User: One glutamate on the bacterial large ribosomal subunit protein uL22 meets side chains from both the heavy and light chains of this antibody Fv. What surrounds it?

The target sequence: MEVKAIVKTVRVTPRKARLVLDEIRGLDVDHAAAILRYTPNSASKVIAKVLDSAIANATNNHQLDEEKLYISACYADEGVTMKRFRPRAKGSAAPIMKRTSHITVVVSERA

The starting Fv: VH: EVQLQQSGPELEKPGASVKISCKASGYIFTFHRMNWVKQSNGKSLEWIGNIFPLLDLTSYNQKFKGRATLTVDKSSSTAYMQLKSLTSEDSAVYYCARKDLPIGSIAYWGQGTTLTVSS VL: DIQMTQSPASLSASVGETVTITCRASKNVGNDLAWYQQKQGKSPQLLVYNANSLFEGVPSRFSGSGSGTQFSLKINSLQPEDFGSYYCQHRYSSPRTFGGGTKLEIK

Co-folded model of the target and the binder:
């Protein structure tokens, strides 16, 4: 049985998210949670919240055994790209592009 | 070396509450679930539940849900088990215990805490 | 919950004998089975994990076998330090239930 959590349109690039997700794919959820807390970047904080939600859903809603939970799948999809303008000294603004991601974490019990 | 040092023996009356402590050393406390096990009459072993200190996530044996409360103090690397509404059937030895992560079975045990509930 | 039935409940044996303790699970638990030894007044100690793997430091006279619903712990050539209680425990699902125990006493 697979249980997932998704967060949409987070201000983390898909590339940065994928680097962190690659570190935790296939790990026990306790081990992955520890890695995410000790990896100091914005992607890790977002992914930790998604993982926490997946664990809570698995244990509270599906009565799965948290000691057997592992990350069976995790991925980042490209979200919308938001356009922002940064003020400049001459009164003009320069566009900046803010990529977003949809982050999915799937947990399952080990066989 | 993993060490789990439990608090001393407890004597309580029916209806009271008790809180047993387990101080951990020799590993990163927040990375490992702490299990609690009851041993009745020097024989019967029952798993009470566990807590993952990093996330404060608890899992309980349904038999103990509502009566047992598992907590941690991360700063002192100490886990706690509280039992409420004690009866003489709660008289037992209580262990904290941790599994060996690669092995997946409990490998490290506290020395046990004897609880006596006099009726 | 998965029930773990141990037999015998008690067993008397002499030093040097070979004994076998069995454990039956009410559901298939695969190889998710551990054996514990508990000497009087002490905490349980892990002997066997994954049904047949010896924990570090456990003498080779101990062996575990079985899978699914039927498991055995065999102790060859009993030593004085082997007397005590033995428990199986599954880790297939929550809650992790224990067997009722087998008390091994000196004859």
């Amino acid at each position: 049985m697979e249980v997932k959590a998704i967060v949409k349109t987070v201000r983390v690039t898909p590339r940065k998210a994928r680097l962190v997700l690659d570190e935790i794919r296939g790990l026990d959820v306790d081990h992955a949670a520890a890695i995410l807390r000790y990896t100091p970047n914005s992607a890790s904080k977002v992914i930790a919240k998604v993982l926490d939600s997946a664990i809570a859903n698995a244990t509270n809603n599906h009565q799965l055994d948290e000691e057997k939970l592992y990350i069976s799948a995790c991925y980042a999809d490209e979200g919308v790209t938001m356009k922002r303008f940064r003020p400049r000294a001459k009164g003009s603004a320069a566009p900046i592009m803010k990529r977003t991601s949809h982050i999915t974490v799937v947990v399952s019990e080990r066989a | 070396e993993v060490q789990l040092q439990q608090s001393g023996p407890e004597l309580e009356k029916p209806g009271a509450s008790v809180k047993i402590s387990c101080k951990a050393s020799g590993y990163i406390f927040t990375f490992h679930r702490m299990n609690w096990v009851k041993q009745s009459n020097g024989k019967s072993l029952e798993w009470i539940g566990n807590i993952f200190p990093l996330l404060d996530l608890t899992s309980y044996n349904q038999k103990f849900k509502g009566r047992a409360t598992l907590t941690v103090d991360k700063s002192s690397s100490t886990a706690y088990m509280q039992l409420k509404s004690l009866t003489s059937e709660d008289s037992a030895v209580y262990y904290c215990a941790r599994k060996d992560l690669p092995i997946g079975s409990i490998a490290y045990w506290g020395q046990g805490t004897t609880l006596t509930v006099s009726s | 919950d998965i029930q773990m039935t141990q037999s015998p409940a008690s067993l008397s044996a002499s030093v040097g004998e070979t004994v076998t303790i069995t454990c039956r699970a009410s559901k298939n638990v695969g190889n998710d089975l551990a054996w514990y030894q508990q000497k009087q007044g002490k905490s349980p100690q892990l002997l066997v994990y994954n049904a047949n793997s010896l924990f570090e430091g456990v003498p080779s006279r101990f062996s575990g076998s079985g899978s699914g619903t039927q498991f055995s712990l065999k102790i060859n050539s009993l030593q004085p330090e082997d007397f005590g209680s033995y428990y199986c425990q599954h880790r297939y699902s929550s809650p992790r239930t224990f067997g009722g125990g087998t008390k091994l006493e000196i004859k």

Expert: That is Glu67, in an acidic run with Asp65 and Glu66, followed by Lys68. Nearby, a helical surface presents Asp30, Ala33, Ala34, Arg37 and Tyr38. Numbering is sequential along each chain. Antibody residues are marked heavy or light, and the rest are the target's. All structures and outcomes here are computed, so real binding may differ. The template is the best design so far.

User: In CDR-H2, heavy Leu57 grazes Ile55 and heavy Ser59 hydrogen-bonds to Glu66. Should I expect heavy L57F/S59D to change binding?

Expert: Yes, for the worse, by prediction. The variant has no reliable pose. An aspartate beside Glu66 may be repelled, though the bulkier phenylalanine could also be responsible.

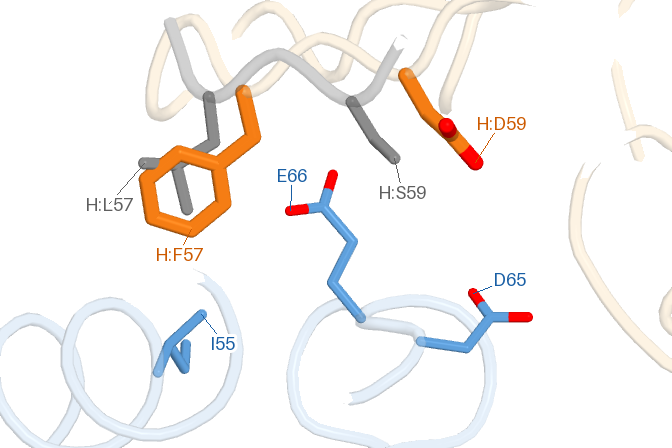
Heavy L57F/S59D near Ile55, Asp65 and Glu66, with old side chains gray, new ones orange and target residues blue. In every panel, a dashed line is a polar contact in that particular model; the description keeps to bonds found in a majority of the models.

User: In CDR-L3, light Arg91 brushes Lys68, and light Arg96 forms salt bridges with Asp65 and Glu67. Does light R91D/R96N loosen the hold on the target?

Expert: Yes, predicted binding weakens, and the docking becomes uncertain. Losing two positive charges and adding a negative one plausibly suits the acidic run poorly.

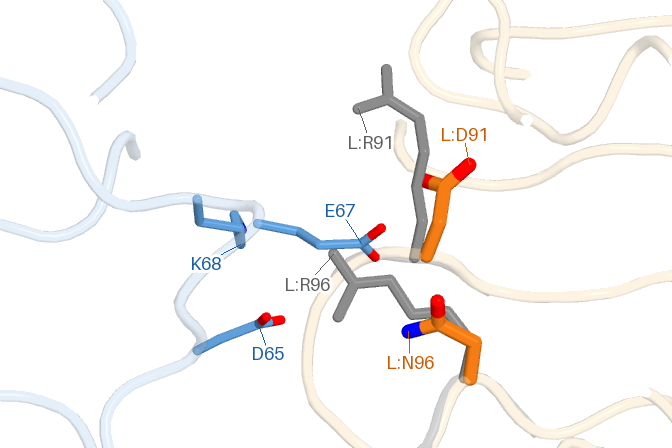
Light R91D/R96N, laid onto the earlier design's pose, near Asp65, Glu67 and Lys68.

User: Heavy Asn50 hydrogen-bonds to Glu67, and heavy Leu55 rests against Asp52. Is heavy N50T/L55F worse at binding than the template?

Expert: Yes, it is predicted to be worse, with no dependable placement. Threonine may be too short to reach Glu67, or the ring may crowd its neighbours.

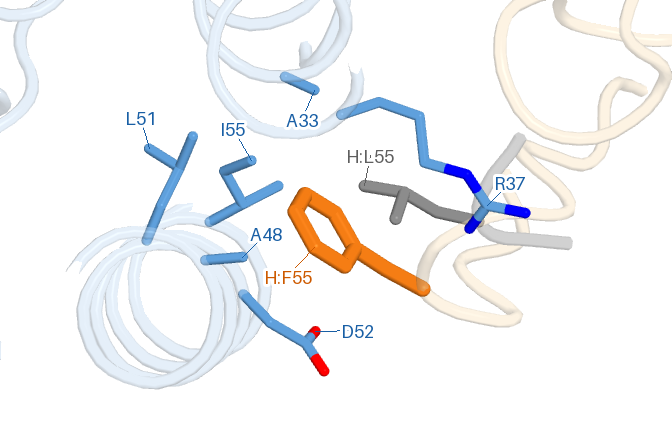
Heavy L55F near Ala33, Arg37, Asp52 and Ile55.

User: Light Tyr92 makes a backbone hydrogen bond to Lys68. Where does heavy N50R/light Y92V stand, given that it also replaces the asparagine bonded to Glu67?

Expert: Behind the template in predicted binding, with no settled pose. Arginine matches the local charge but may be too long here. The valine's share is unknown.

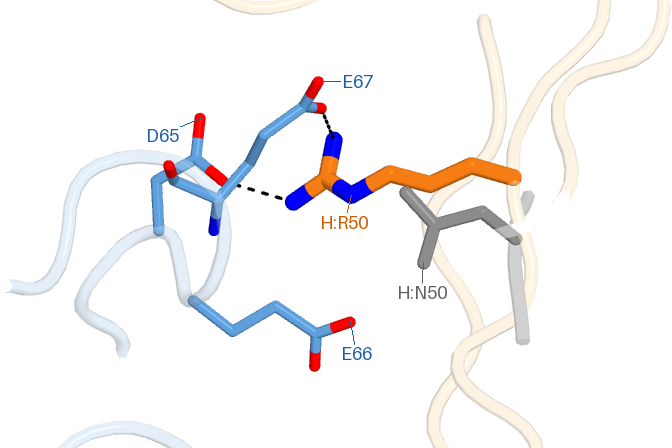
Heavy N50R near Asp65, Glu66 and Glu67.

User: Suppose I claim that heavy S59N, replacing the serine bonded to Glu66, would impair recognition. True?

Expert: Not true; predicted recognition stays about steady, and the template remains. Asparagine makes only faint contact with Glu66, so the serine's hydrogen bond appears dispensable.

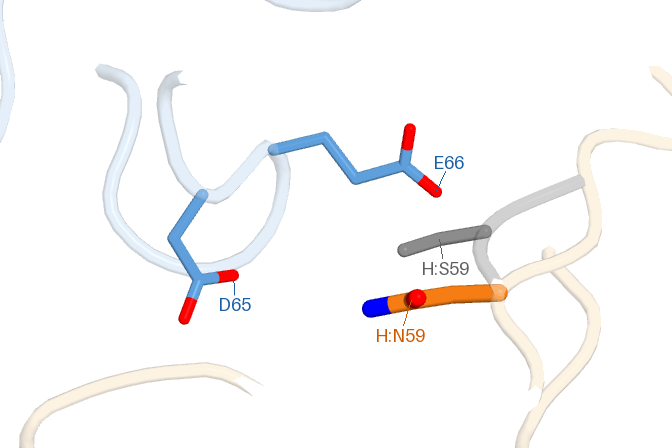
Heavy S59N beside Asp65 and Glu66.

User: Light Gly30 in CDR-L1 has no steady contact, and light Arg91 just reaches Lys68. Should I expect light G30N/R91F to leave binding intact or change it?

Expert: Change it, for the better, in the prediction, and this becomes the template. The asparagine grazes Ala111, while the phenylalanine has no lasting target contact. Added reach may help, as may removing a positive charge near Lys68, but neither replacement is tested alone.

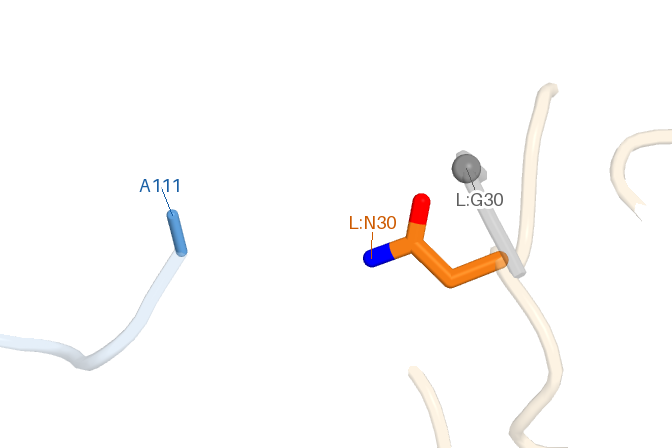
Light G30N near Ala111.

User: Heavy Leu57 now lies against Ile55, and light Ser93 skims Asp65. Does heavy L57I/light S93Y weaken binding?

Expert: Yes, predicted binding is far weaker, and no convincing pose emerges. A large ring may not fit beside Asp65, or isoleucine's branching may disturb the packing.

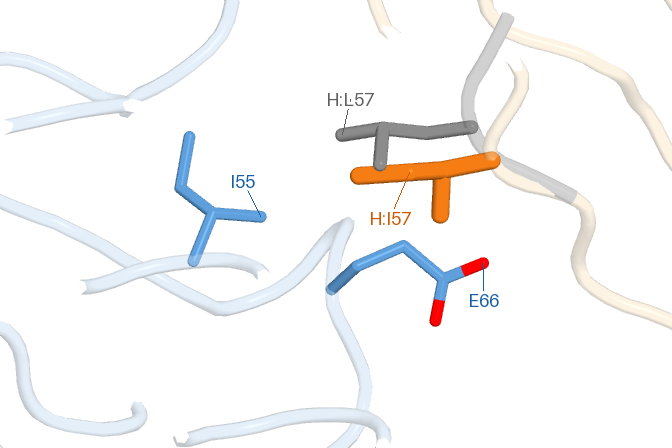
Heavy L57I near Ile55 and Glu66.

User: Heavy Leu55 now leans on Ala33, and light Ser94 makes a backbone hydrogen bond to Asp65. Is heavy L55F/light S94R a poorer binder than the template?

Expert: Yes, it is predicted to be poorer. The phenylalanine contacts Ala33, Ala48 and Asp52. The arginine gives up the Asp65 bond for a salt bridge with Glu66 and hydrogen bonds to Gln63 and the Thr59 backbone. Heavy Asn50 also gains a bond to Glu66, and light Asp32 a salt bridge with Lys68. These gains do not explain the decline, though both variants with heavy Phe55 fare worse.

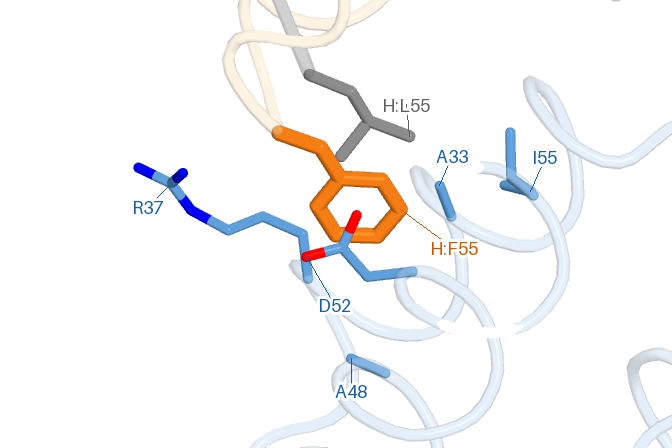
Heavy L55F among Ala33, Arg37, Ala48, Asp52 and Ile55.

User: Heavy N50D/L55M replaces the asparagine bonded to Glu67 and the leucine on Ala33. Where does it stand against the template?

Expert: Far behind in predicted binding, without a trustworthy pose. Aspartate swaps a hydrogen-bond donor for a negative charge facing Glu67, a likely clash, although methionine may contribute.

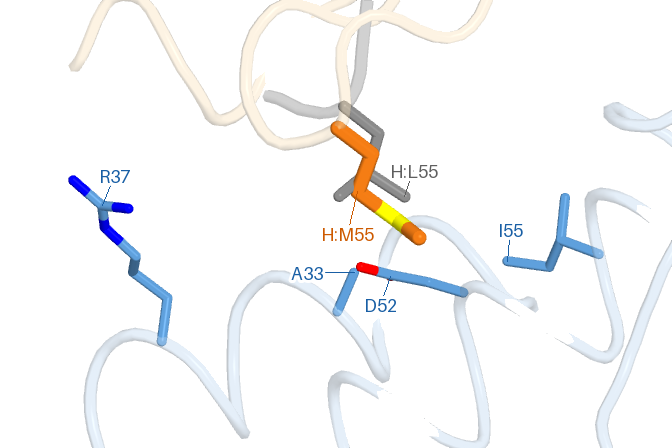
Heavy L55M near Ala33, Arg37, Asp52 and Ile55.

User: Heavy L55I/light R96L changes that same leucine and the arginine bridging Asp65 and Glu67. Is it true that recognition would suffer?

Expert: No, predicted recognition is about the same, so the template stays. The isoleucine brushes Arg37, Asp52 and Ile55, and the new leucine only skims Glu67. Heavy Arg33 stops packing on Glu67, heavy Lys99 loses its salt bridge there, and light Tyr92 loses its Lys68 bond. New packing of heavy Leu101 on Asp30 and light Tyr92 on Ala111 may compensate. Light Arg96 thus seems replaceable in this setting.

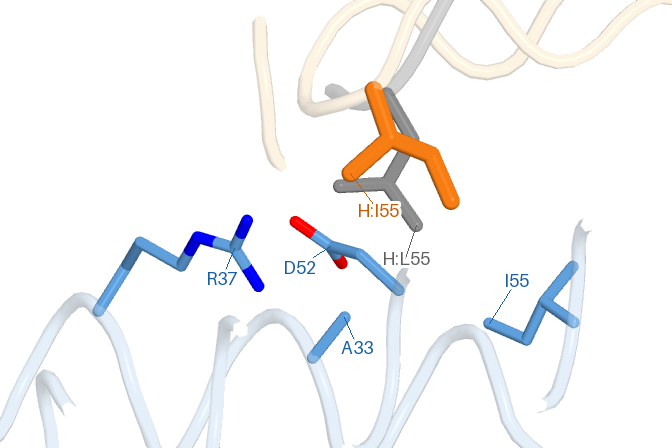
Heavy L55I near Ala33, Arg37, Asp52 and Ile55.

User: Heavy Phe52 sits against Asp30, and heavy Leu57 against Ile55. Should I expect heavy F52R/L57I to alter binding?

Expert: Yes, for the worse, according to the prediction, which cannot place the variant with confidence. Arginine could pair with Asp30, but it may fill the space less well than a flat ring. The isoleucine remains a suspect too.

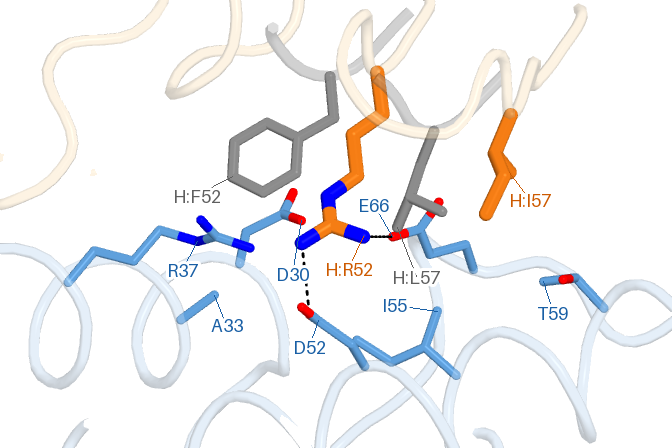
Heavy F52R/L57I near Asp30, Ala33, Arg37, Ile55 and Glu66.

User: Heavy Ser105 in CDR-H3 has no steady target contact. Does heavy S105V loosen binding?

Expert: No, predicted binding tightens, and this is the new template. Valine makes no steady contact either, and light Tyr92 loses its backbone bond to Lys68. The contacts don't explain the gain; perhaps valine steadies the loop.

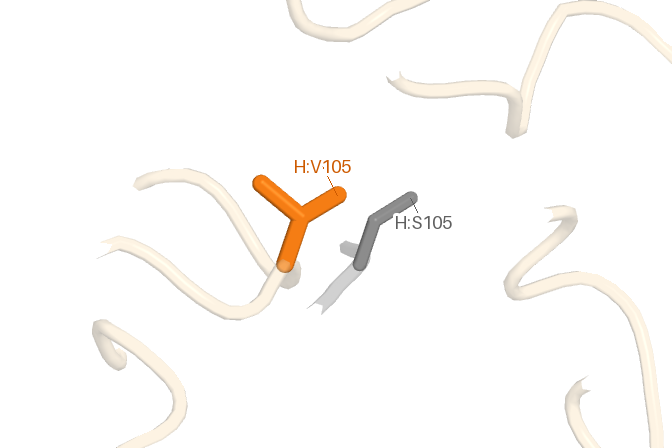
Heavy S105V, with no target residue close enough to draw.

User: Heavy Thr58 grazes Glu66, and heavy Pro102 has no lasting contact. Is heavy T58I/P102L worse than the template?

Expert: No, it is predicted to bind better, and both replacements carry forward. The isoleucine still just grazes Glu66, while the leucine packs against His31. That new nonpolar contact is a plausible reason, but the two effects are not separated.

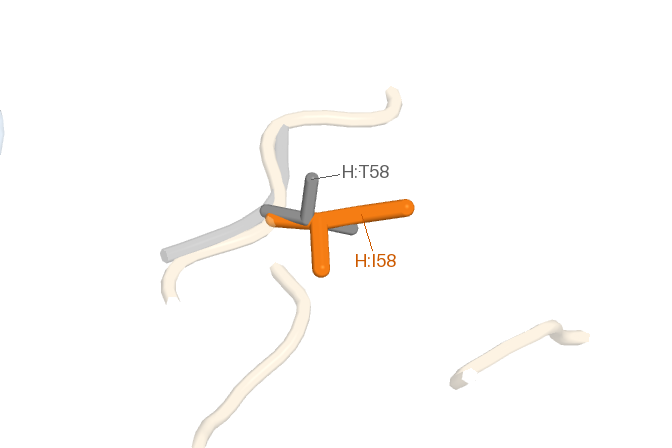
Heavy T58I, with no target residue near enough to show.

User: In CDR-H1, heavy Phe31 lies on Ala34 and Tyr38. Heavy Arg33 packs against Asp30, Glu66 and Glu67, forming salt bridges with the first two. Where does heavy F31V/R33I stand?

Expert: Far behind the template in predicted binding. Valine contacts Ala33, Ala34 and Arg37 but not Tyr38, and isoleucine touches Asp30 and Glu67 with no charge to pair. Heavy Ile28 gains contacts with Arg37 and Tyr38, and heavy Leu55 with Ile55. However, heavy Leu54 leaves Ala33, and the hydrogen bonds from light Asn30 to Ala111 and light Ser94 to Asp65 disappear. Losing the salt bridges and aromatic packing together probably accounts for the drop.

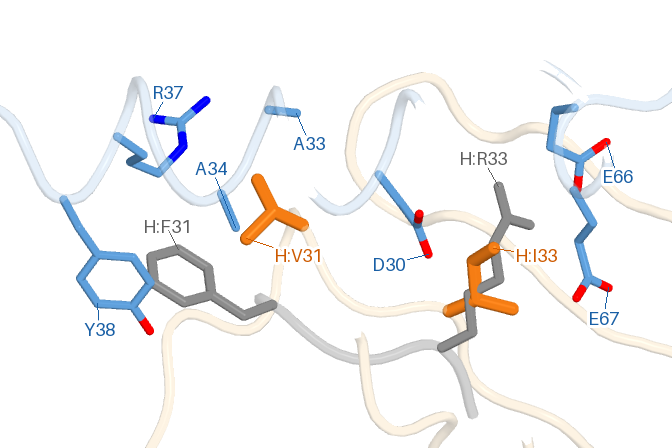
Heavy F31V/R33I near Asp30, Ala34, Arg37, Tyr38, Glu66 and Glu67.

User: Heavy Leu57 now brushes Ile55 and Glu66, and light Tyr92 rests on Ala111. Would heavy L57I/light Y92G impair recognition?

Expert: No, predicted recognition holds about steady, and the template stays. Isoleucine packs against Glu66, and glycine skims Lys68. Light Asp32 gains a salt bridge with Lys68, while light Ser94 loses its Asp65 bond. Since heavy L57I is tolerated here, its partners may explain the earlier declines, though the template has changed too.

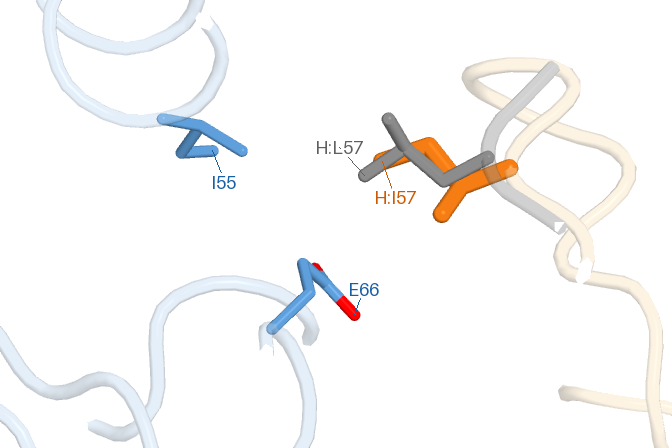
Heavy L57I beside Ile55 and Glu66.

User: Which design is best overall?

Expert: The one carrying heavy T58I/P102L/S105V and light G30N/R91F. It is predicted to bind far better than the start, with a confidently modelled interface.

Its sequence: VH: EVQLQQSGPELEKPGASVKISCKASGYIFTFHRMNWVKQSNGKSLEWIGNIFPLLDLISYNQKFKGRATLTVDKSSSTAYMQLKSLTSEDSAVYYCARKDLLIGVIAYWGQGTTLTVSS VL: DIQMTQSPASLSASVGETVTITCRASKNVNNDLAWYQQKQGKSPQLLVYNANSLFEGVPSRFSGSGSGTQFSLKINSLQPEDFGSYYCQHFYSSPRTFGGGTKLEIK

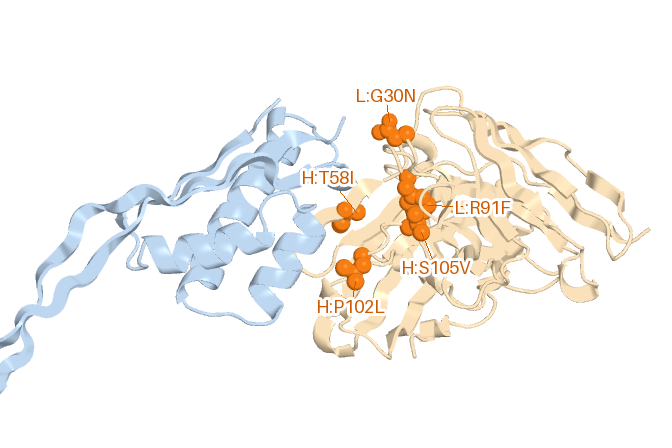
The final complex, with the target pale blue, the binder pale orange and side chains that differ from the start as orange spheres.

User: What does this target want from a binder?

Expert: The predictions favor positive charges and hydrogen-bond donors facing its acidic residues. Heavy Arg33 bridges Asp30 and Glu66, heavy Asn50 and heavy Lys99 meet Glu67, and the light Ser94 backbone bonds to Asp65. Light Arg96 bridges Asp65 and Glu67, although one variant does as well without it.

On the helical surface they favor aromatic and aliphatic side chains: heavy Phe31 on Ala34 and Tyr38, heavy Ile28 on Tyr38, heavy Phe52 on Asp30, heavy Leu54 on Ala33 and Arg37, and heavy Leu101 and Leu102 around His31. At the edge, light Asn30 bonds to the Ala111 backbone, and heavy Val105 helps without steady contact.

They disfavor new aspartates facing the acidic run, phenylalanine at heavy 55, and stripping heavy Phe31 and Arg33 together. Arginine is no automatic gain either, since variants adding it at heavy 50, heavy 52 or light 94 all fall behind. These warnings come from paired replacements, so the blame on any single residue is tentative.